Our target is general stress protein 17o from Bacteroidota, and the sequence shown may be only one domain of it. The binder is a minibinder of 67 residues. Both chains are numbered in order from their first residue.

Target: MQQDIQLVLTVLLTGVISLSKAKTGETTVIAQVSIGQLDNGGFGLAVELDVNIPGVSIEEAQALTDQAHQICPYSNATRGNIEVKLAVTNN

Starting design: SNMKFYTIRVTRTNKGKMKISLRIDDGEEYSKPIYSKEDLDKAIEENAKLAGMSVELFASFVGLLIN

Modelled complex:
């Protein structure tokens, strides 16, 4: 299962919203990697996923995202050493 | 002087829109909308040049976000 983590989460979130019958605006998933060049020539990496679900309360947006995230099989985007932060908004 | 911090962002919507941007340290963010593989390849090449990286290395970081 070697899929784009952002794409998989977006698809799963769309399905979860549909099953819950939540009425949302256009949902957005932003994936970012922050890369710091280390003195030893390697790189420090951090990944963040920012999910925006307009049209519902922040509590419902968080619940929808948590449901999609639990279903989402994170295939290894790297060797599994990268921490992924998840942040949710409803603007 | 040998320490740089890069932020690569990929935005997707449930309508299929995609955008890629790069920021170096606290500098300006350069954004490119992506409609095709050709757009993606071109954006990778341009952003690698801006970052001072080889295309291969930059592409590997983009690959963490889109596969």
């Amino acid at each position: 299962m070697q899929q784009d983590i952002q794409l998989v989460l977006t698809v799963l979130l769309t399905g979860v919203i549909s099953l819950s019958k939540a009425k949302t605006g256009e949902t957005t998933v932003i994936a970012q990697v922050s890369i710091g060049q280390l003195d030893n020539g390697g790189f420090g990496l951090a990944v963040e996923l920012d999910v925006n679900i307009p049209g519902v309360s922040i509590e419902e947006a968080q619940a929808l995202t948590d449901q999609a995230h639990q279903i989402c099989p994170y295939s290894n985007a790297t060797r599994g050493n990268i921490e992924v932060k998840l942040a949710v908004t409803n603007n | 002087s040998n320490m740089k911090f890069y932020t690569i962002r990929v935005t997707r919507t449930n309508k299929g829109k995609m955008k890629i941007s790069l920021r170096i340290d606290d500098g300006e963010e350069y954004s490119k909308p992506i409609y095709s593989k050709e757009d993606l390849d071109k954006a990778i090449e341009e952003n690698a040049k801006l970052a001072g990286m080889s295309v291969e290395l930059f592409a590997s970081f983009v690959g963490l976000l889109i596969n």

Let's look at how the starting design sits. Its first strand, roughly residues 5 to 13, lies alongside a target strand running from Thr28 to Gly36. The two run in opposite directions, and the backbones of binder residues Tyr6, Ile8, Val10 and Arg12 pair with those of target residues Ile35, Val33, Ala31 and Val29. Near the end of that strand, Arg12 forms a salt bridge with the target's Asp4, and Thr13 and Asn14 meet the target loop at Glu26 and Thr27. The binder's second helix adds a greasy patch: Phe61 rests against the target's Ile35, Phe43 and Leu45, and Leu65 covers Ala31, Gln32 and Val33. The chain ends near the target's Gln3 and Asp4.

Please keep one thing in mind: a structure prediction model supplies both the poses and the verdicts here, and no assay has tested any of them. The starting design is our first baseline, and each candidate is compared with the baseline of the moment.

The first candidate carries tyrosine 35 to lysine, in a binder loop. Predicted affinity increases by a large margin, so Lys35 joins the baseline. Neither the old side chain nor the new one touches the target steadily. Elsewhere, the backbone of Leu64 gains a hydrogen bond to the target's Arg79, while Asn14 loses one of its hydrogen bonds to Thr27. These small shifts don't explain so large a gain, and I would leave the cause open.

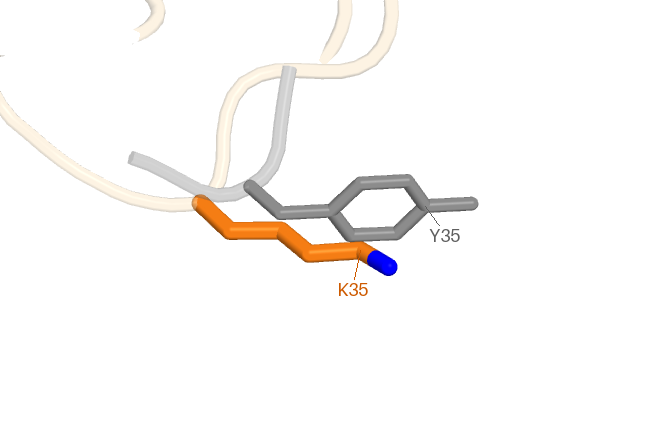
Close-up of tyrosine 35 to lysine, with the old side chain in gray and the new one in orange; no target residue, which would be blue, is close enough to be drawn. The close-ups each come from a single predicted structure, whose polar contacts are dashed; the text follows the consensus of the predictions, so the two can differ.

Next comes glycine 63 to glutamate, on the second helix. This mutation is predicted to be very harmful, and the baseline stays put. Gly63 only grazes the target's Arg79; Glu63 makes equally slight contact with Gln3. Meanwhile the neighboring Leu64 loses its backbone hydrogen bond to Arg79. Glutamate is much bulkier than glycine, so it may be disturbing how the helix settles here.

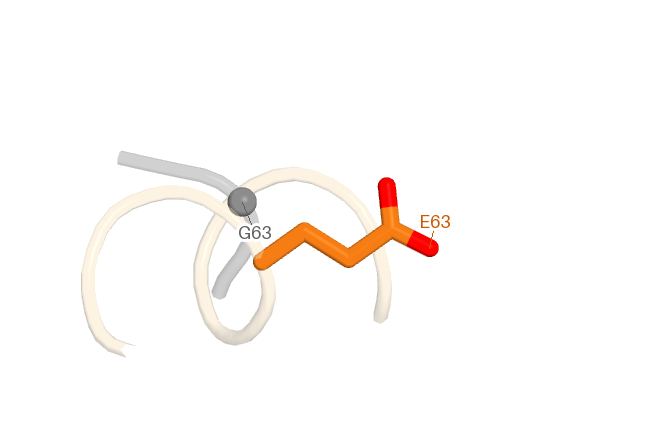
Close-up of glycine 63 to glutamate, with no target residue close enough to be drawn.

Now we move to the middle of the binding strand, with valine 10 to isoleucine. Predicted affinity decreases, and valine stays. The listed contacts are identical before and after: the backbone still pairs with the target's Ala31 and still hydrogen-bonds to Gln6, and the side chain still rests on Gln6. The contacts therefore give no reason. Perhaps there is little room for isoleucine's extra carbon.

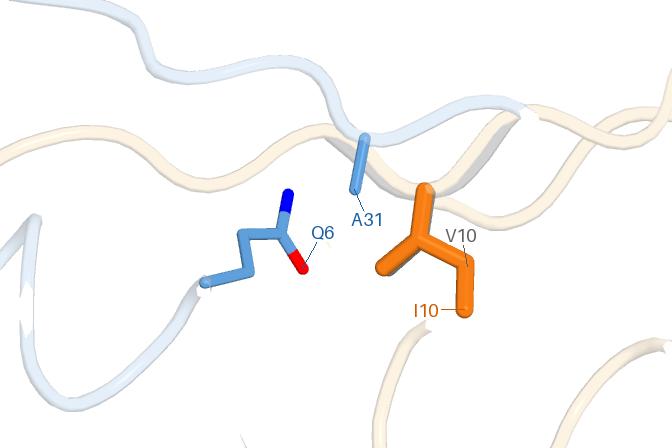
Close-up of valine 10 to isoleucine, with the target's Gln6 and Ala31.

Another candidate brings two mutations together: asparagine 14 to serine, in the loop after the strand, and leucine 64 to isoleucine, on the second helix. The pair is predicted to be helpful, and both enter the baseline. Ser14 keeps the backbone pairing with the target's Thr27 and the side-chain hydrogen bond to that residue's backbone, and it now also sits snugly against Thr27. Ile64 keeps the backbone hydrogen bond to Arg79 but gives up its side-chain contact there. Serine's compactness may suit the spot, though the pair can't tell us which mutation matters.

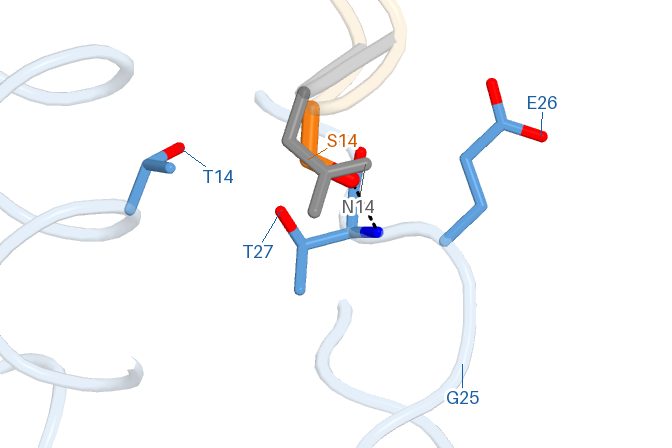
Close-up of asparagine 14 to serine, with the target's Thr14, Gly25, Glu26 and Thr27.

What about isoleucine 64 back to leucine, combined with asparagine 67 to tyrosine at the end of the chain? Predicted affinity decreases, so Ile64 and Asn67 remain. Leu64 holds the same backbone hydrogen bond to the target's Arg79. Asn67 had only light contact with Gln3 and Asp4, whereas Tyr67 leans on Gln2 instead. A bulky aromatic ring may sit awkwardly beside these polar residues, but the leucine could equally be at fault.

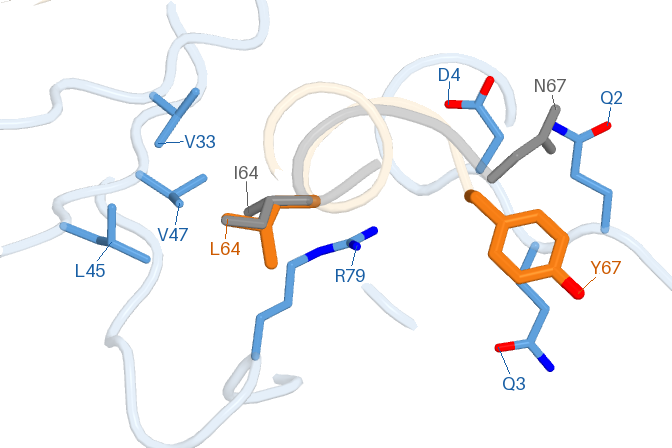
Close-up of isoleucine 64 to leucine and asparagine 67 to tyrosine, with the target's Gln2, Gln3, Asp4 and Arg79 among the residues drawn.

The next pair is serine 14 to histidine and phenylalanine 61 to methionine. Together they are predicted to be severely harmful, and neither is kept. In the baseline, Ser14 holds Thr27 through its backbone and its side chain, while Phe61 fills the greasy patch formed by the target's Ile35, Phe43 and Leu45. In the new model, neither replacement settles into a position we can trust. Histidine is larger than serine and methionine lacks an aromatic ring, so either could be to blame.

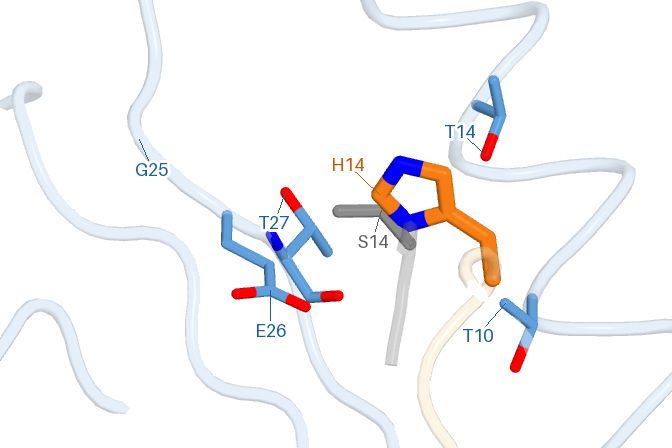
Close-up of serine 14 to histidine, with the target's Thr10, Thr14, Gly25, Glu26 and Thr27.

Here is phenylalanine 5 to leucine, near the start of the strand, together with serine 14 back to asparagine. The model expects weaker binding, and the baseline is unchanged. Phe5 covers the target's Ser34 and Ile35; the smaller Leu5 reaches only Ser34. Asn14 keeps both hydrogen bonds to Thr27 but loses the close side-chain contact. Each swap gives up some contact, which may be the reason, but their shares can't be separated.

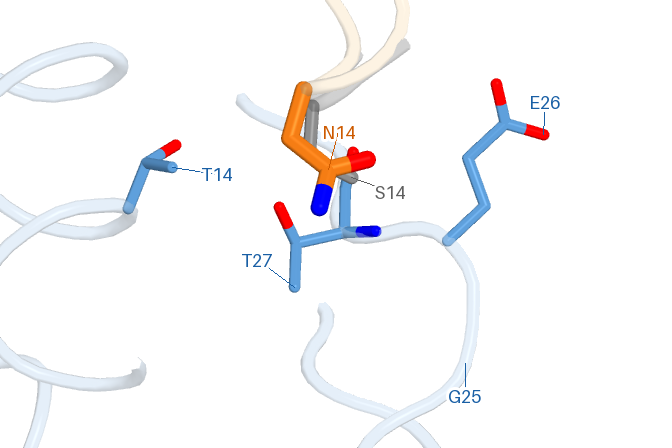
Close-up of serine 14 to asparagine, with the target's Thr14, Gly25, Glu26 and Thr27.

Arginine 9 to proline goes into the middle of the strand. Predicted affinity decreases sharply, and arginine stays. Arg9 lies along the target's Ile30 and Gln32 and hydrogen-bonds to Gln32. Pro9 has no position the model is sure of. Proline's ring restricts the backbone and leaves it without an N–H to share, so it is probably a poor fit for a strand.

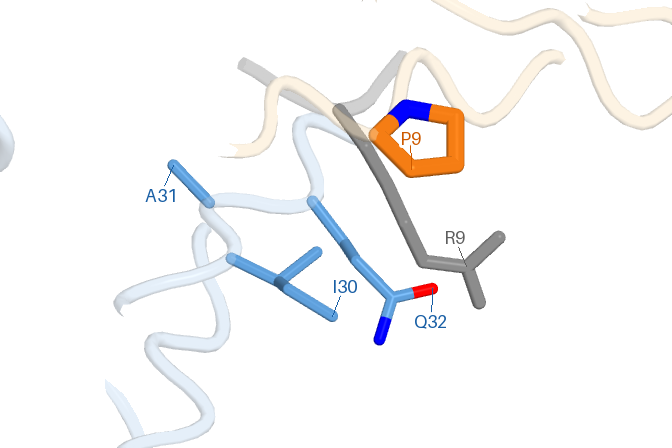
Close-up of arginine 9 to proline, with the target's Ile30, Ala31 and Gln32.

We then have a double: phenylalanine 5 to methionine with threonine 13 to phenylalanine, at opposite ends of the strand. It is predicted to be harmful, and strongly so; neither mutation is kept. Met5 still covers the target's Ser34 and Ile35 and even adds Gly36. Thr13, however, had a hydrogen bond to Glu26, and Phe13 trades it for contact with Glu26 and Thr28. Nearby, Ser14 loses its side-chain hydrogen bond to Thr27, and Lys17 its salt bridge with Glu26. The visible losses cluster around residue 13, where phenylalanine is large and can't hydrogen-bond through its side chain, but methionine 5 isn't cleared.

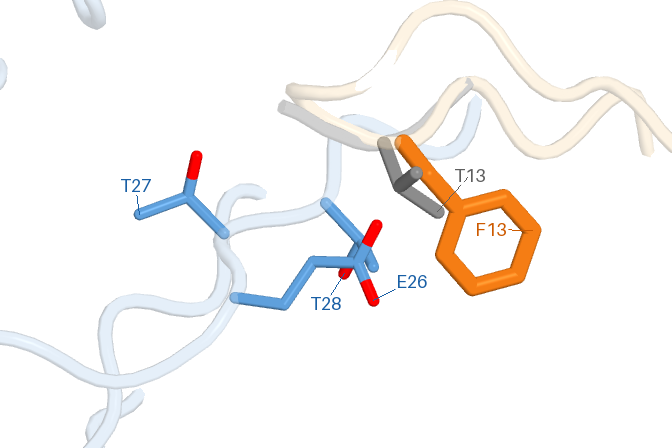
Close-up of threonine 13 to phenylalanine, with the target's Glu26, Thr27 and Thr28.

At the end of the chain, the candidate is asparagine 67 to proline. The change is predicted to be helpful, so Pro67 becomes part of the baseline. Asn67 made only slight contact with the target's Gln3 and Asp4; Pro67 rests firmly on both. Lys4, on the strand, also gains a backbone hydrogen bond to Gln37. Proline is rigid, which may help hold the chain end in place.

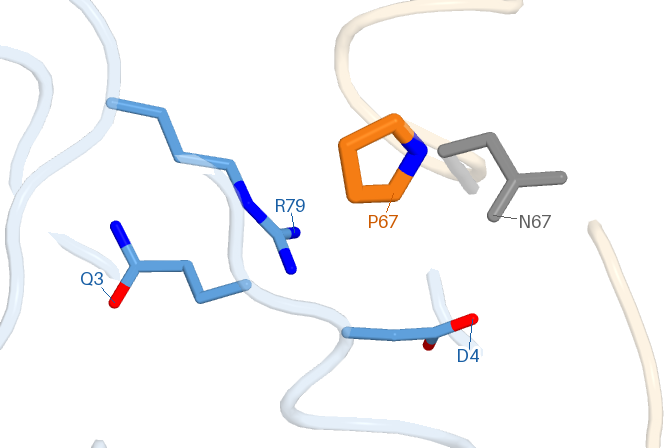
Close-up of asparagine 67 to proline, with the target's Gln3, Asp4 and Arg79.

Back on the strand, we try isoleucine 8 to tyrosine. Predicted affinity falls a long way, and isoleucine is retained. Ile8 pairs with the backbone of the target's Val33 and nestles against Val33 and Ile35. The model can't place Tyr8 with any confidence. This is a greasy site, and tyrosine is probably too big for it.

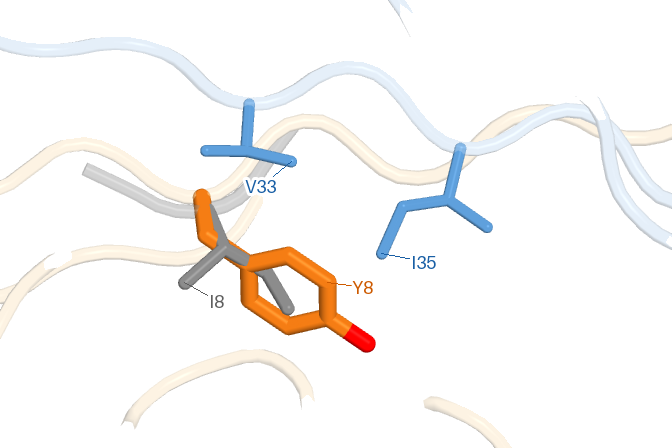
Close-up of isoleucine 8 to tyrosine, with the target's Val33 and Ile35.

Methionine 53 to phenylalanine changes a binder loop. It is predicted to be harmless: affinity stays about level, and the baseline keeps methionine. Met53 has no steady contact with the target, while Phe53 gains one with Phe43. An added aromatic contact might be expected to help, but at the edge of the interface it seems to count for little.

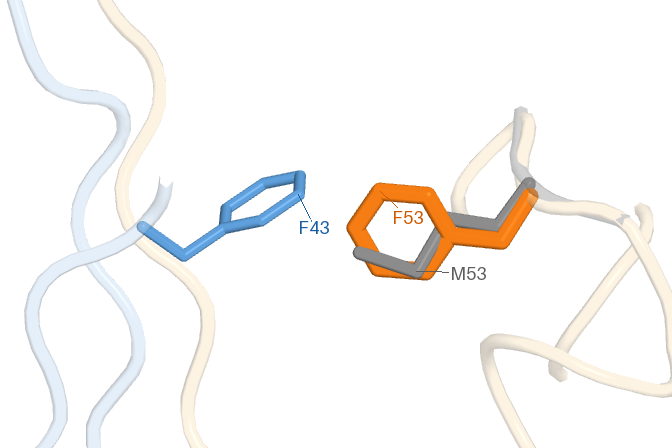
Close-up of methionine 53 to phenylalanine, with the target's Phe43.

We return to the loop after the strand with serine 14 to methionine, this time alone. The prediction is a large drop in affinity, and serine stays. The baseline's Ser14 has its backbone pairing, its side-chain hydrogen bond and its snug fit, all with the target's Thr27. Met14 finds no dependable position. Its side chain is long and nonpolar and can't replace serine's hydrogen bond, which probably contributes.

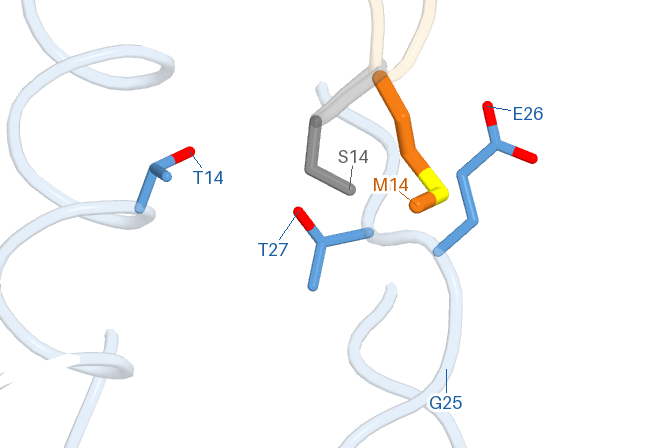
Close-up of serine 14 to methionine, laid onto the earlier design's pose, with the target's Thr14, Gly25, Glu26 and Thr27.

Next door, threonine 13 to tyrosine is also tested alone. This one is predicted to be harmful, and threonine remains. Tyr13 lies against the target's Glu26 and Thr28, but the hydrogen bond that Thr13 makes to Glu26 is gone. More surface is covered, yet the model doesn't favor it; the ring's bulk may be the problem.

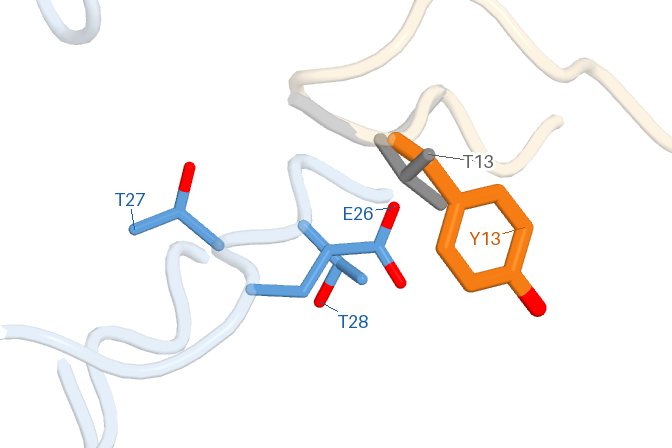
Close-up of threonine 13 to tyrosine, with the target's Glu26, Thr27 and Thr28.

The following candidate joins phenylalanine 61 to arginine with proline 67 to valine. Predicted affinity decreases greatly, and both original residues stay. Phe61 sits in the greasy patch of the target's Ile35, Phe43 and Leu45, and Pro67 rests on Gln3 and Asp4. Neither replacement is placed reliably. A charged arginine is an unlikely match for a greasy patch, though valine's part remains unknown.

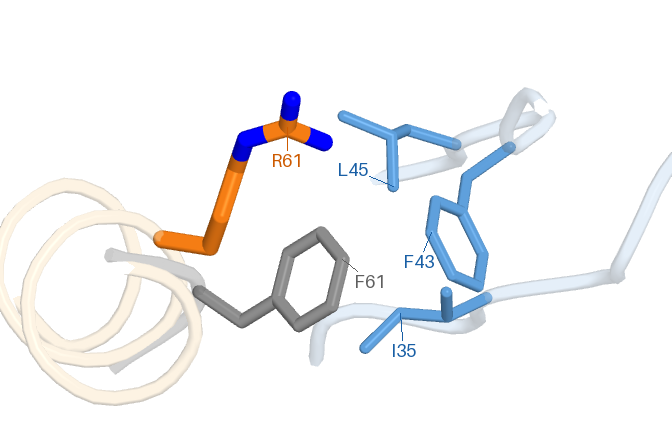
Close-up of phenylalanine 61 to arginine, laid onto the earlier design's pose, with the target's Ile35, Phe43 and Leu45.

Now take arginine 9 to tryptophan along with methionine 53 to leucine. As a pair they are predicted to be harmless, with no real change in affinity, and the baseline stands. Trp9 still lies along the target's Ile30 and Gln32 but loses the hydrogen bond to Gln32. Leu53, like Met53, has no steady contact. Tryptophan's broad surface may make up for the lost bond.

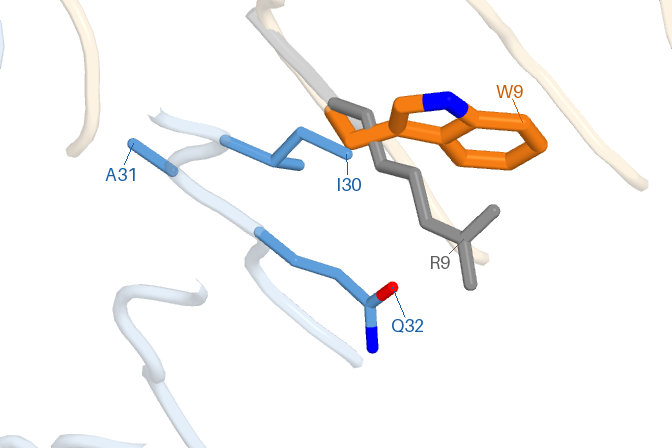
Close-up of arginine 9 to tryptophan, with the target's Ile30, Ala31 and Gln32.

Then there is tyrosine 6 to valine, on the strand. It is predicted to be very harmful, and tyrosine stays. Val6 keeps the backbone pairing with the target's Ile35 but loses the side-chain contact with it. Other contacts go too: Met3 with Asp39, the extra backbone hydrogen bond from Lys4 to Gln37, and Leu57 with Phe43. Thr7 gains a hydrogen bond to Ser34, which evidently doesn't compensate. Valine is probably too small to cover what tyrosine covers.

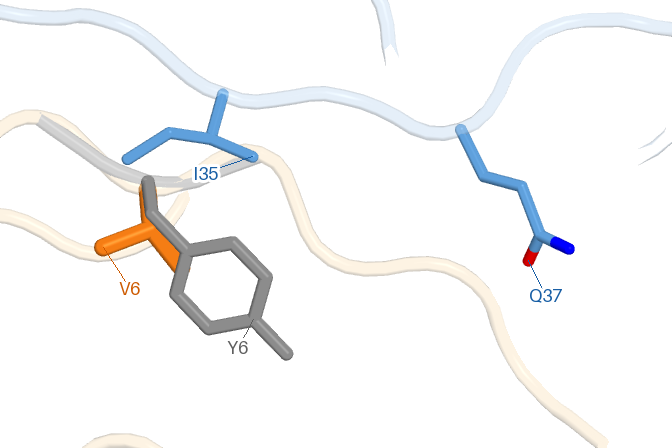
Close-up of tyrosine 6 to valine, with the target's Ile35 and Gln37.

That was the last candidate, so the baseline is now our final design. It differs from the start by four mutations: tyrosine 35 to lysine, asparagine 14 to serine, leucine 64 to isoleucine and asparagine 67 to proline. Its predicted affinity is far higher than the starting design's, and the model is confident about the interface.

Final design: SNMKFYTIRVTRTSKGKMKISLRIDDGEEYSKPIKSKEDLDKAIEENAKLAGMSVELFASFVGILIP

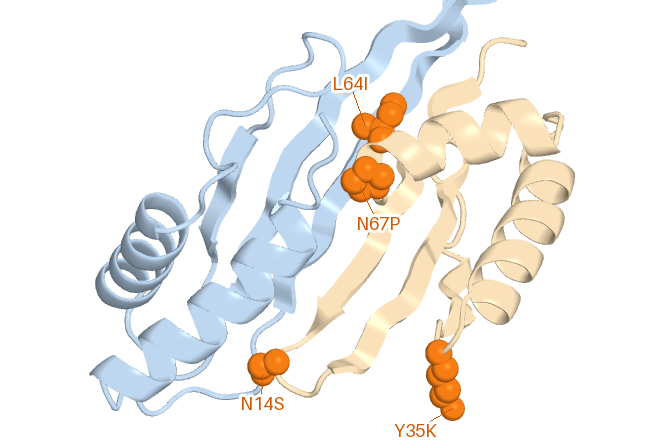
The whole final complex, with the target in pale blue, the binder in pale orange, and the side chains that differ from the start as orange spheres.

So what does this target want from a binder? The predictions favor a strand that pairs with the target's Val29 to Ile35, with side chains matched to each site. Position 6 wants a large aromatic such as tyrosine rather than valine. Position 8 wants isoleucine, not tyrosine, and position 10 prefers valine even to isoleucine. Position 9 should avoid proline; arginine serves well, and tryptophan looks tolerable, though it was tried only with a second mutation. At position 13, small, polar threonine does better than tyrosine, and phenylalanine also fared badly in a pair. Position 14 favors small serine over methionine; its edge over asparagine is less certain, because that swap never came alone.

On the second helix, the greasy patch at Ile35, Phe43 and Leu45 appears to want phenylalanine 61. Both replacements did badly, but each had a partner. Glycine 63 is best left small. Isoleucine or leucine at position 64 remains unsettled, since each swap was paired. At the chain end, proline 67 beats asparagine beside Gln3 and Asp4. Arg12, with its salt bridge to Asp4, was never varied, so keeping it is sensible but untested. Lysine 35 is strongly favored over tyrosine for reasons the contacts don't show, while position 53 seems to matter little. Above all, extra contact isn't a gain in itself: the predictions favor side chains that fit their site and keep the strand's hydrogen bonds intact.